User: How does this nanobody sit on its target, the phosphocarrier protein HPr from Bacillota?

Target: MEKVTVTVVNAVGLHARPASLLTKLVKGFECDIEVYKNGNDNKRHQPKSILSIMALGAVQGDKLTFEAKGKDEKEAIKAIEDFVRNGCGE

Starting nanobody: EVQLVESGGGLVQPGGSLTLSCAASGSTFSSLVVAWYRQAPGKKRELVAGIDNEGYPKYADSVKGRFTISRDNAKNSVYLQMNSLRAEDTAVYYCAVFDILTPDELHWGQGTLVTVSS

Structure prediction before any mutation:
């Protein structure tokens, strides 16, 4: 299992366009991926689902923790980290 | 320029049922992600149910098992079947969409009022 915590830096957060880009990115990996925000690991979301990311409601300054479990877990976490740190396509 | 028309709201007794409809035009419907939100007086707007462009639904915990979302691409429409309605389901229900092929901000309908009351 691989894990990363990153801060949302883009001003608009994870709304329709950034959520669509994140979903597209994570669907390229076979591992199981979950995300939660600000340490609330009881409210987990599935970034392979656009609706799940939209329900997460992440805004600028939120800390997102991604957990990946599977054979490509390291590649997935690295890609997600880079994506979020670079402003979620913004 | 997607155009959204919600319908099906009204007054219903507790335990009753309603079907909300959202008809979309001005976009390729098969690429739309469609979500129903609701807003009760004095409360924040909340996601109730959604259905993605592939037909996979998601539900808020508060409605799971009572509400069913479906889509009919031939009719450019999404339906929310609401069963076993409770007073706390009273709200304005909004259809919201975005096109996964040309994603931007959510596009909102004008809303339809659902009142659950004796």

Expert: The structures and binding effects here all come from computational prediction, not measurement. Each chain is numbered sequentially, without an antibody scheme.

The binder covers a largely nonpolar, helical patch. Its Val33 lies against target Leu51, Leu47 against Ala55, and Lys58 against Leu51 and Ser52. In the binder's CDR3 loop, Phe98 meets target Ala16, Ile50 and Met54, Pro103 meets Arg17 and Ser20, Leu106 meets Met54, and Glu105 hydrogen-bonds to His15.

User: What does mutating the binder's glutamate 105 to lysine do?

Expert: The mutant scores level with the parent, meaning the best design so far, which stays. The hydrogen bond to target His15 goes, lysine only grazes Ala16, and binder Leu47 gains target Met54. That bond seems dispensable.

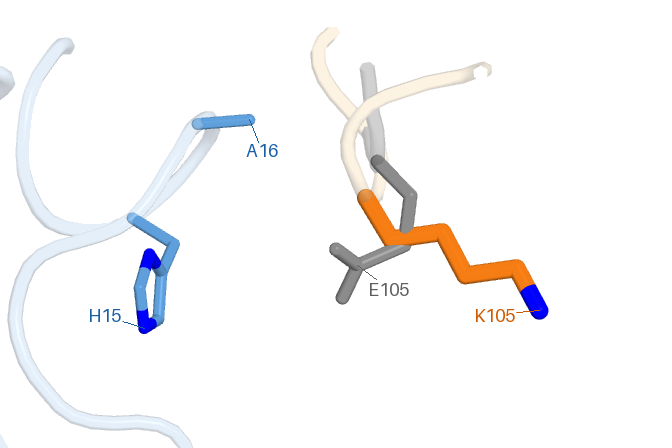
Glutamate 105 to lysine near target His15 and Ala16, with the old side chain gray, the new one orange and target residues blue. The close-ups each come from a single predicted structure, whose polar contacts are dashed; some don't hold up in repeat predictions, and the text doesn't count them.

User: And valine 33 to threonine, in CDR1?

Expert: It is predicted to bind far more weakly, and cannot be placed reliably. Threonine is about valine's size, so the likely problem is a polar hydroxyl beside the target's nonpolar Leu51.

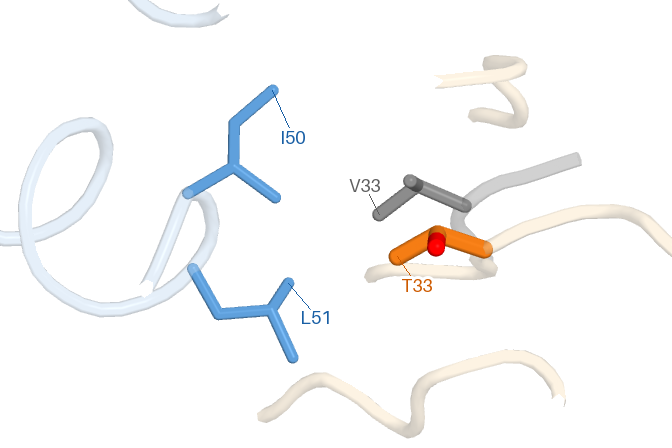
Valine 33 to threonine, with target Ile50 and Leu51.

User: What about glycine 50 to tyrosine, in CDR2?

Expert: This scores far below the parent. Glycine just brushes target Leu51, and the mutant has no dependable placement, perhaps because a ring cannot fit there.

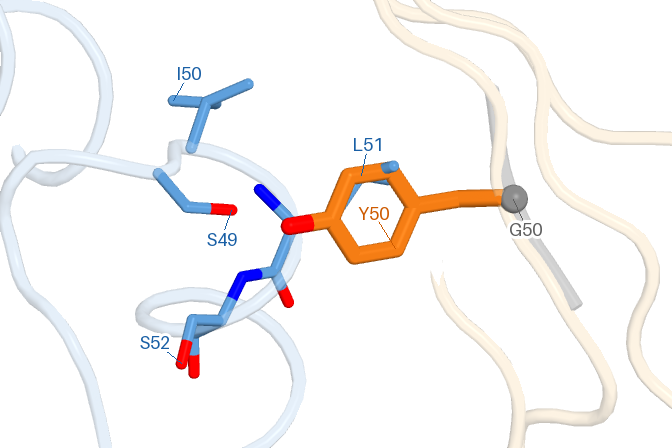
Glycine 50 to tyrosine, overlaid on the parent's pose near target Ile50 and Leu51.

User: And glycine 50 to tryptophan?

Expert: Predicted binding is again far worse, with the docking uncertain. This larger rigid ring probably crowds target Leu51 too.

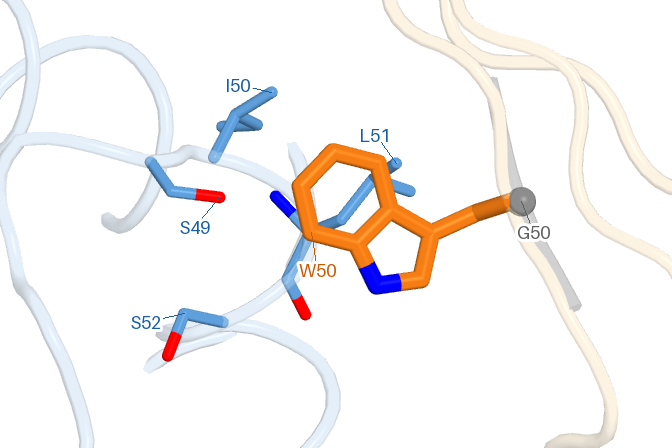
Glycine 50 to tryptophan, overlaid on the parent's pose near target Ile50 and Leu51.

User: How does glutamate 105 to asparagine fare?

Expert: It scores about the same as the parent and is not kept. Asparagine gives up the bond to target His15 and skims Ala16, while binder Asp52 gains target Leu51 and binder Lys58 gains Ala55. Position 105 apparently needs no negative charge.

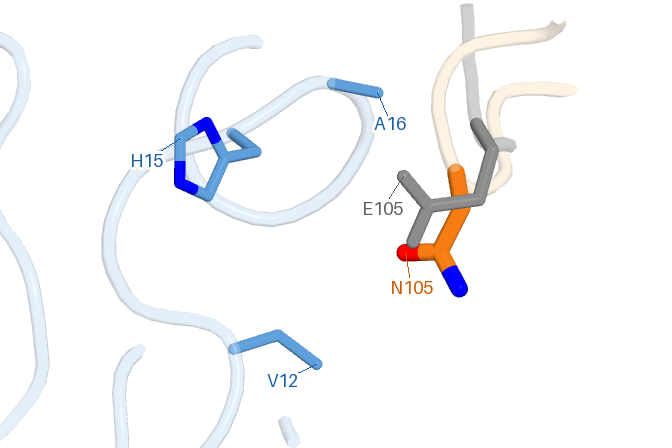
Glutamate 105 to asparagine, with target Val12, His15 and Ala16.

User: What about isoleucine 51 to aspartate, in CDR2, with phenylalanine 98 to arginine?

Expert: The pair is predicted to bind far more weakly, and its position is unresolved. In the parent, isoleucine grazes target Leu51 and phenylalanine covers Ala16, Ile50 and Met54. Charges probably suit that surface poorly, though either mutation could be responsible.

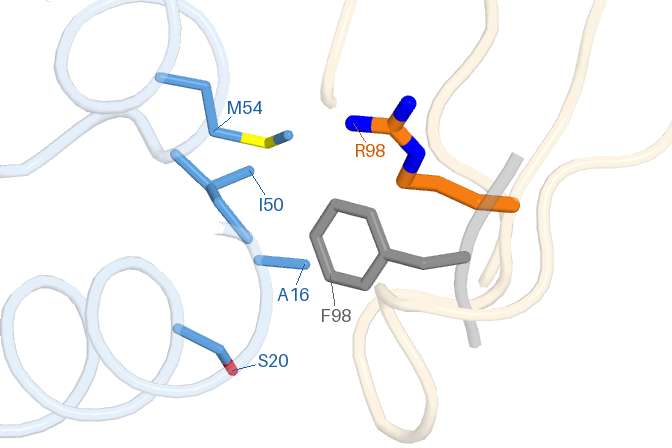
Phenylalanine 98 to arginine, with target Ala16, Ile50 and Met54.

User: And phenylalanine 98 to tryptophan alone?

Expert: That scores below the parent, without a trustworthy pose. Tryptophan is still aromatic, but may be too bulky for the space between target Ala16, Ile50 and Met54.

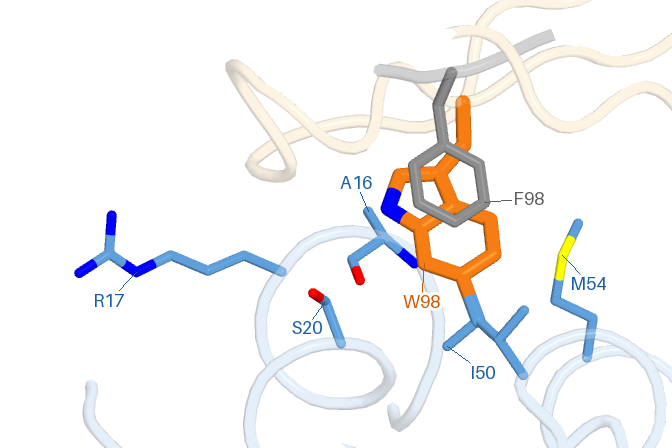
Phenylalanine 98 to tryptophan, with target Ala16, Ile50 and Met54.

User: What does lysine 58 to phenylalanine do, in CDR2?

Expert: It is predicted to bind more tightly and becomes the parent. The ring keeps lysine's contacts with target Leu51 and Ser52 and adds Ala55, which binder Leu47 releases. A flat, uncharged side chain plausibly covers this helix better than a flexible, charged one.

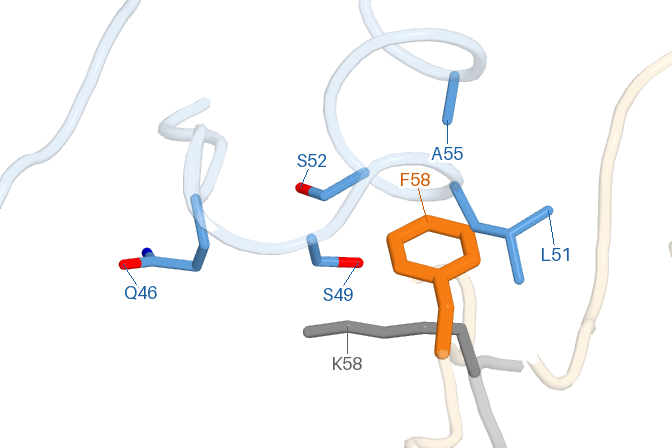
Lysine 58 to phenylalanine, with target Leu51, Ser52 and Ala55.

User: How about glutamate 54 to proline, in CDR2, with aspartate 104 to alanine, in CDR3?

Expert: Together they score far below the new parent, and no clear docking emerges. Glutamate forms a salt bridge with target Lys27, while aspartate lightly touches His15, Ala16 and Arg17. Losing the bridge or constraining the loop could matter, but the mutations' effects cannot be separated.

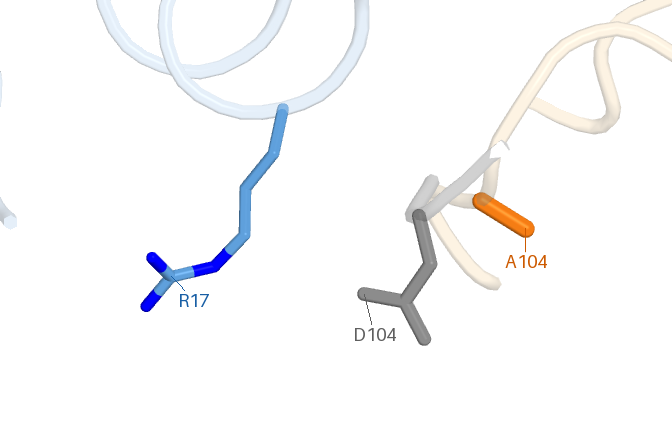
Aspartate 104 to alanine, with target Arg17.

User: And phenylalanine 98 to aspartate?

Expert: Binding is predicted to be far weaker, with no reliable placement. A short, charged carboxylate is presumably a poor substitute for a ring against target Ala16, Ile50 and Met54, since burying it means stripping away its water.

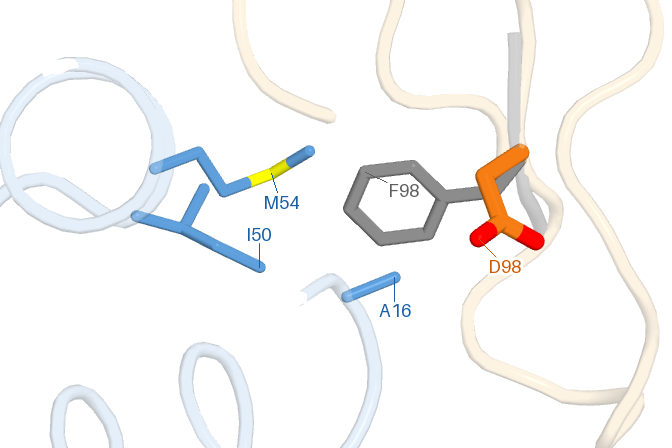
Phenylalanine 98 to aspartate, overlaid on the parent's pose near target Ala16, Ile50 and Met54.

User: What about valine 33 to isoleucine?

Expert: The mutant scores below the parent. Both side chains rest against target Ile50 and Leu51, so the contacts do not explain the drop. There may be little room for another carbon.

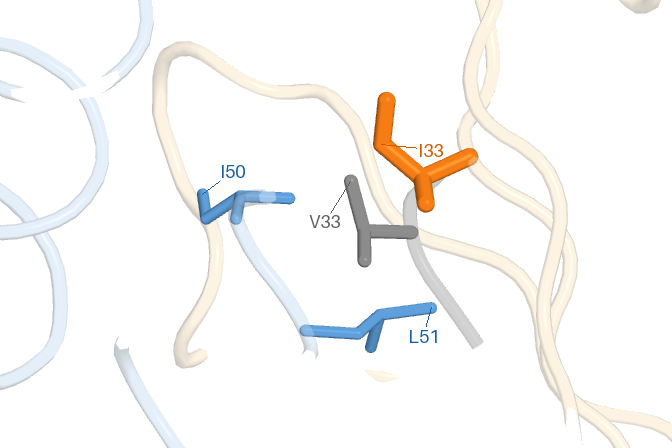
Valine 33 to isoleucine, with target Ile50 and Leu51.

User: And valine 33 to methionine?

Expert: It is predicted to bind far worse, and its pose is uncertain. Methionine is nonpolar but longer. Taken with threonine and isoleucine, this suggests that target Ile50 and Leu51 favor a partner that is both compact and nonpolar here.

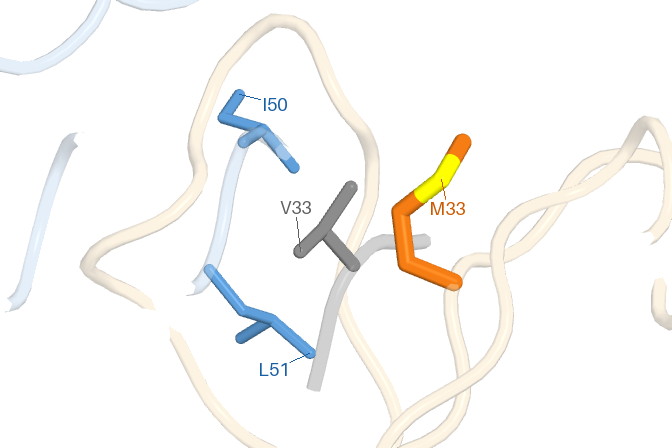
Valine 33 to methionine, with target Ile50 and Leu51.

User: What happens with alanine 35 to glycine, in CDR1, plus aspartate 52 to threonine, in CDR2?

Expert: This mutant scores far below the parent and cannot be docked with confidence. Alanine only brushes target Leu51, and aspartate skims Lys27, Ile50 and Leu51. Such light contacts leave the loss unexplained, though either residue might support the binder's shape.

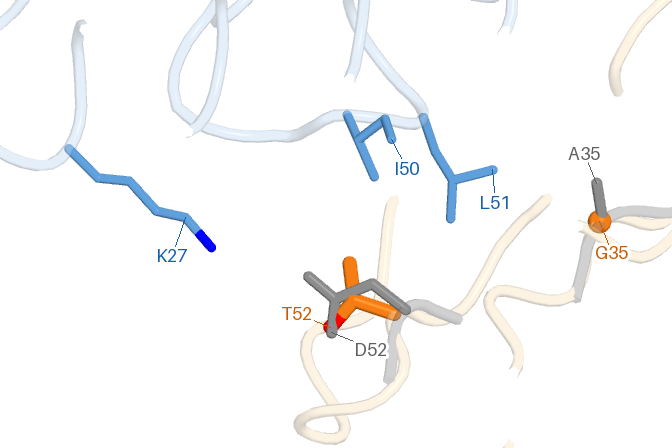
Alanine 35 to glycine and aspartate 52 to threonine, overlaid on the parent's pose near target Lys27, Ile50 and Leu51.

User: And glycine 50 to glutamate with isoleucine 51 to arginine?

Expert: Predicted binding is about unchanged, so the parent stays. Both original residues graze target Leu51. In a shifted pose, glutamate lies against target Ser49, Ile50 and Leu51, hydrogen-bonding to Ser49 and the backbone of the other two, while arginine finds no steady partner.

Binder Tyr37 gains target Leu51, and binder Tyr56 makes a backbone hydrogen bond to Lys27. However, binder Glu54 loses its salt bridge, and Phe58 trades target Leu51 and Ser52 for Gln46. Gains and losses may cancel, and in this pairing position 50 can hold more than glycine.

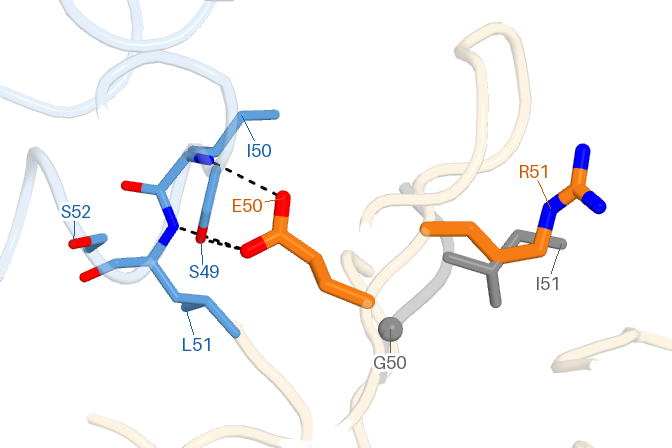
Glycine 50 to glutamate and isoleucine 51 to arginine near target Ser49, Ile50 and Leu51, with the parent overlaid on the new pose.

User: What about phenylalanine 58 to leucine with proline 103 to tryptophan?

Expert: The combination is predicted to bind more weakly. Leucine keeps target Leu51 and Ser52 but loses Ala55. Proline sits against target Ala16, Arg17 and Ser20, with a backbone hydrogen bond to Arg17, whereas tryptophan meets Ser20, Thr23, Lys24 and Lys27. Either change could account for the drop.

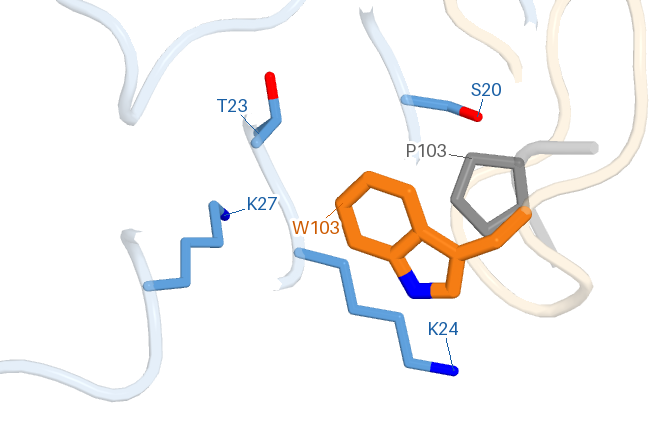
Proline 103 to tryptophan near target Ser20, Thr23, Lys24 and Lys27, with the parent overlaid on the new pose.

User: And glutamate 54 to proline with proline 103 to leucine?

Expert: They score far below the parent, leaving the pose in doubt. The salt bridge to target Lys27 is no longer possible, and the fit against Arg17 may suffer. Both mutants with proline 54 fare badly, but neither isolates it.

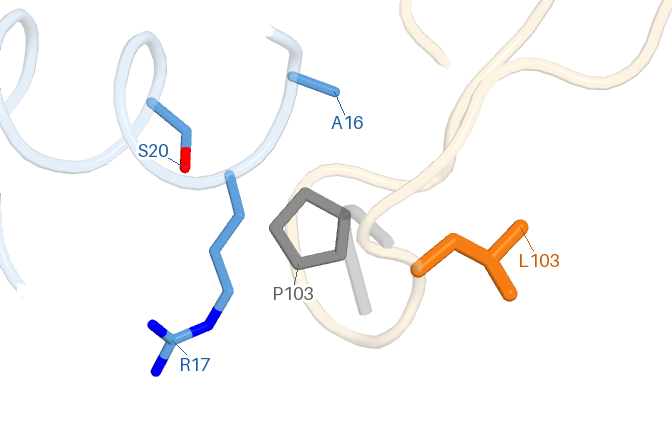
Proline 103 to leucine, overlaid on the parent's pose near target Ala16, Arg17 and Ser20.

User: How does tyrosine 56 to glutamate, in CDR2, fare?

Expert: It scores above the parent and is carried forward. Tyrosine rests on target Ser49, whereas glutamate merely brushes Leu51, and binder Leu47 regains target Ala55. Removing the ring may let the binder settle better, though glutamate's own contacts do not explain the gain.

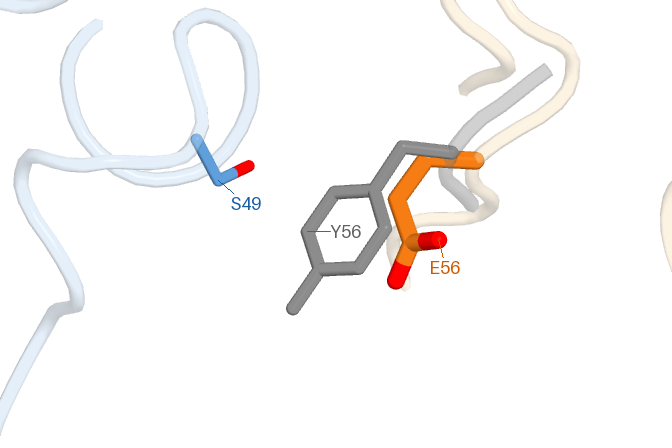
Tyrosine 56 to glutamate, with target Ser49.

User: What about isoleucine 51 to tyrosine?

Expert: This is predicted to bind far worse. Either residue only skims target Leu51. Binder Leu47 and Asp52 gain that leucine and binder Asn53 gains target Ile50, but binder Leu106 loses target Met54. The harm may be indirect, through a change in how the loops sit.

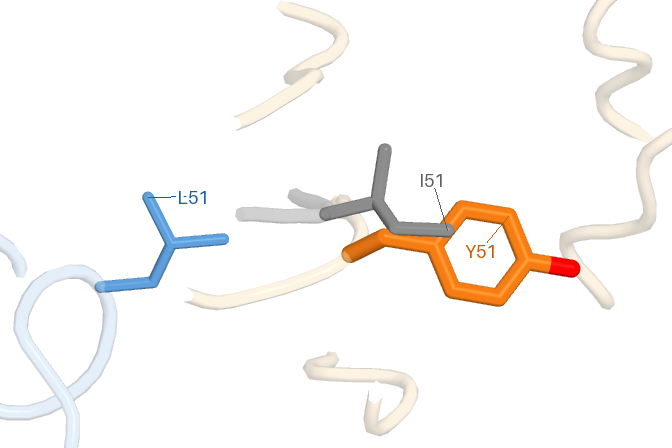
Isoleucine 51 to tyrosine, with target Leu51.

User: And phenylalanine 58 to tyrosine with phenylalanine 98 to leucine?

Expert: The pair is predicted to bind better and becomes the parent. Tyrosine keeps target Leu51, Ser52 and Ala55, while leucine retains Ala16 but gives up Ile50 and Met54. Binder Val33 picks up target Ile50, and binder Asp104 forms a backbone-to-backbone hydrogen bond with Arg17. A smaller residue at 98 may let its neighbors approach, but neither mutation can be credited alone.

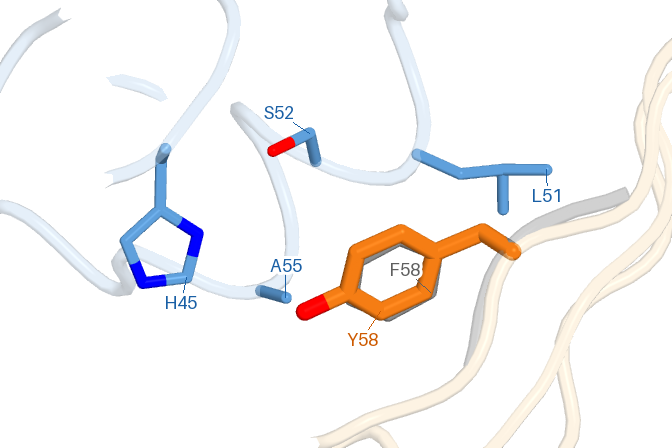
Phenylalanine 58 to tyrosine, with target His45, Leu51, Ser52 and Ala55.

User: Which design is best overall?

Expert: That latest parent, which scores far above the start and has a confidently predicted interface. Relative to the start, it carries tyrosine 56 to glutamate, lysine 58 to tyrosine and phenylalanine 98 to leucine.

Its sequence: EVQLVESGGGLVQPGGSLTLSCAASGSTFSSLVVAWYRQAPGKKRELVAGIDNEGEPYYADSVKGRFTISRDNAKNSVYLQMNSLRAEDTAVYYCAVLDILTPDELHWGQGTLVTVSS

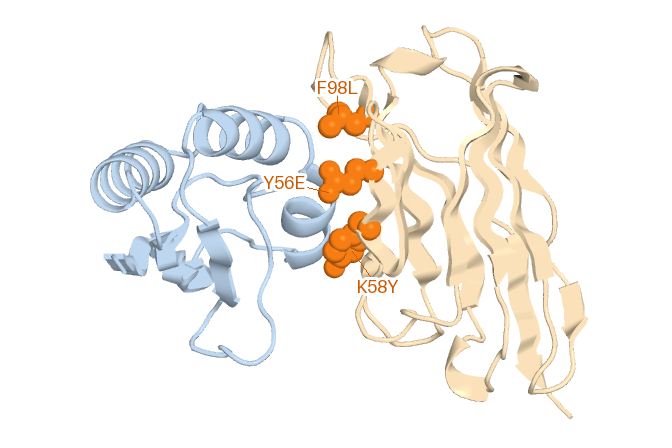
The final complex, with the target pale blue, the binder pale orange and side chains that differ from the start as orange spheres.

User: So what does this target want from a binder?

Expert: The predictions favor closely fitted, mostly nonpolar cover for target Ile50, Leu51, Met54 and Ala55. On the binder, that means a compact valine at 33, an aromatic ring at 58, and Leu47 and Leu106 alongside. Position 98 suits a moderately sized nonpolar residue facing target Ala16, such as leucine when paired with Tyr58. Binder Pro103 and the Asp104 backbone hold the edge at target Ser20 and Arg17. Glutamate is favored over tyrosine at 56, while 105 tolerates change.

The predictions disfavor polar or larger residues at binder position 33, aromatic rings at 50, tyrosine at 51, and aspartate or tryptophan at 98. Arginine at 98, proline at 54 and replacing Pro103 also look risky, though that evidence comes only from paired mutations.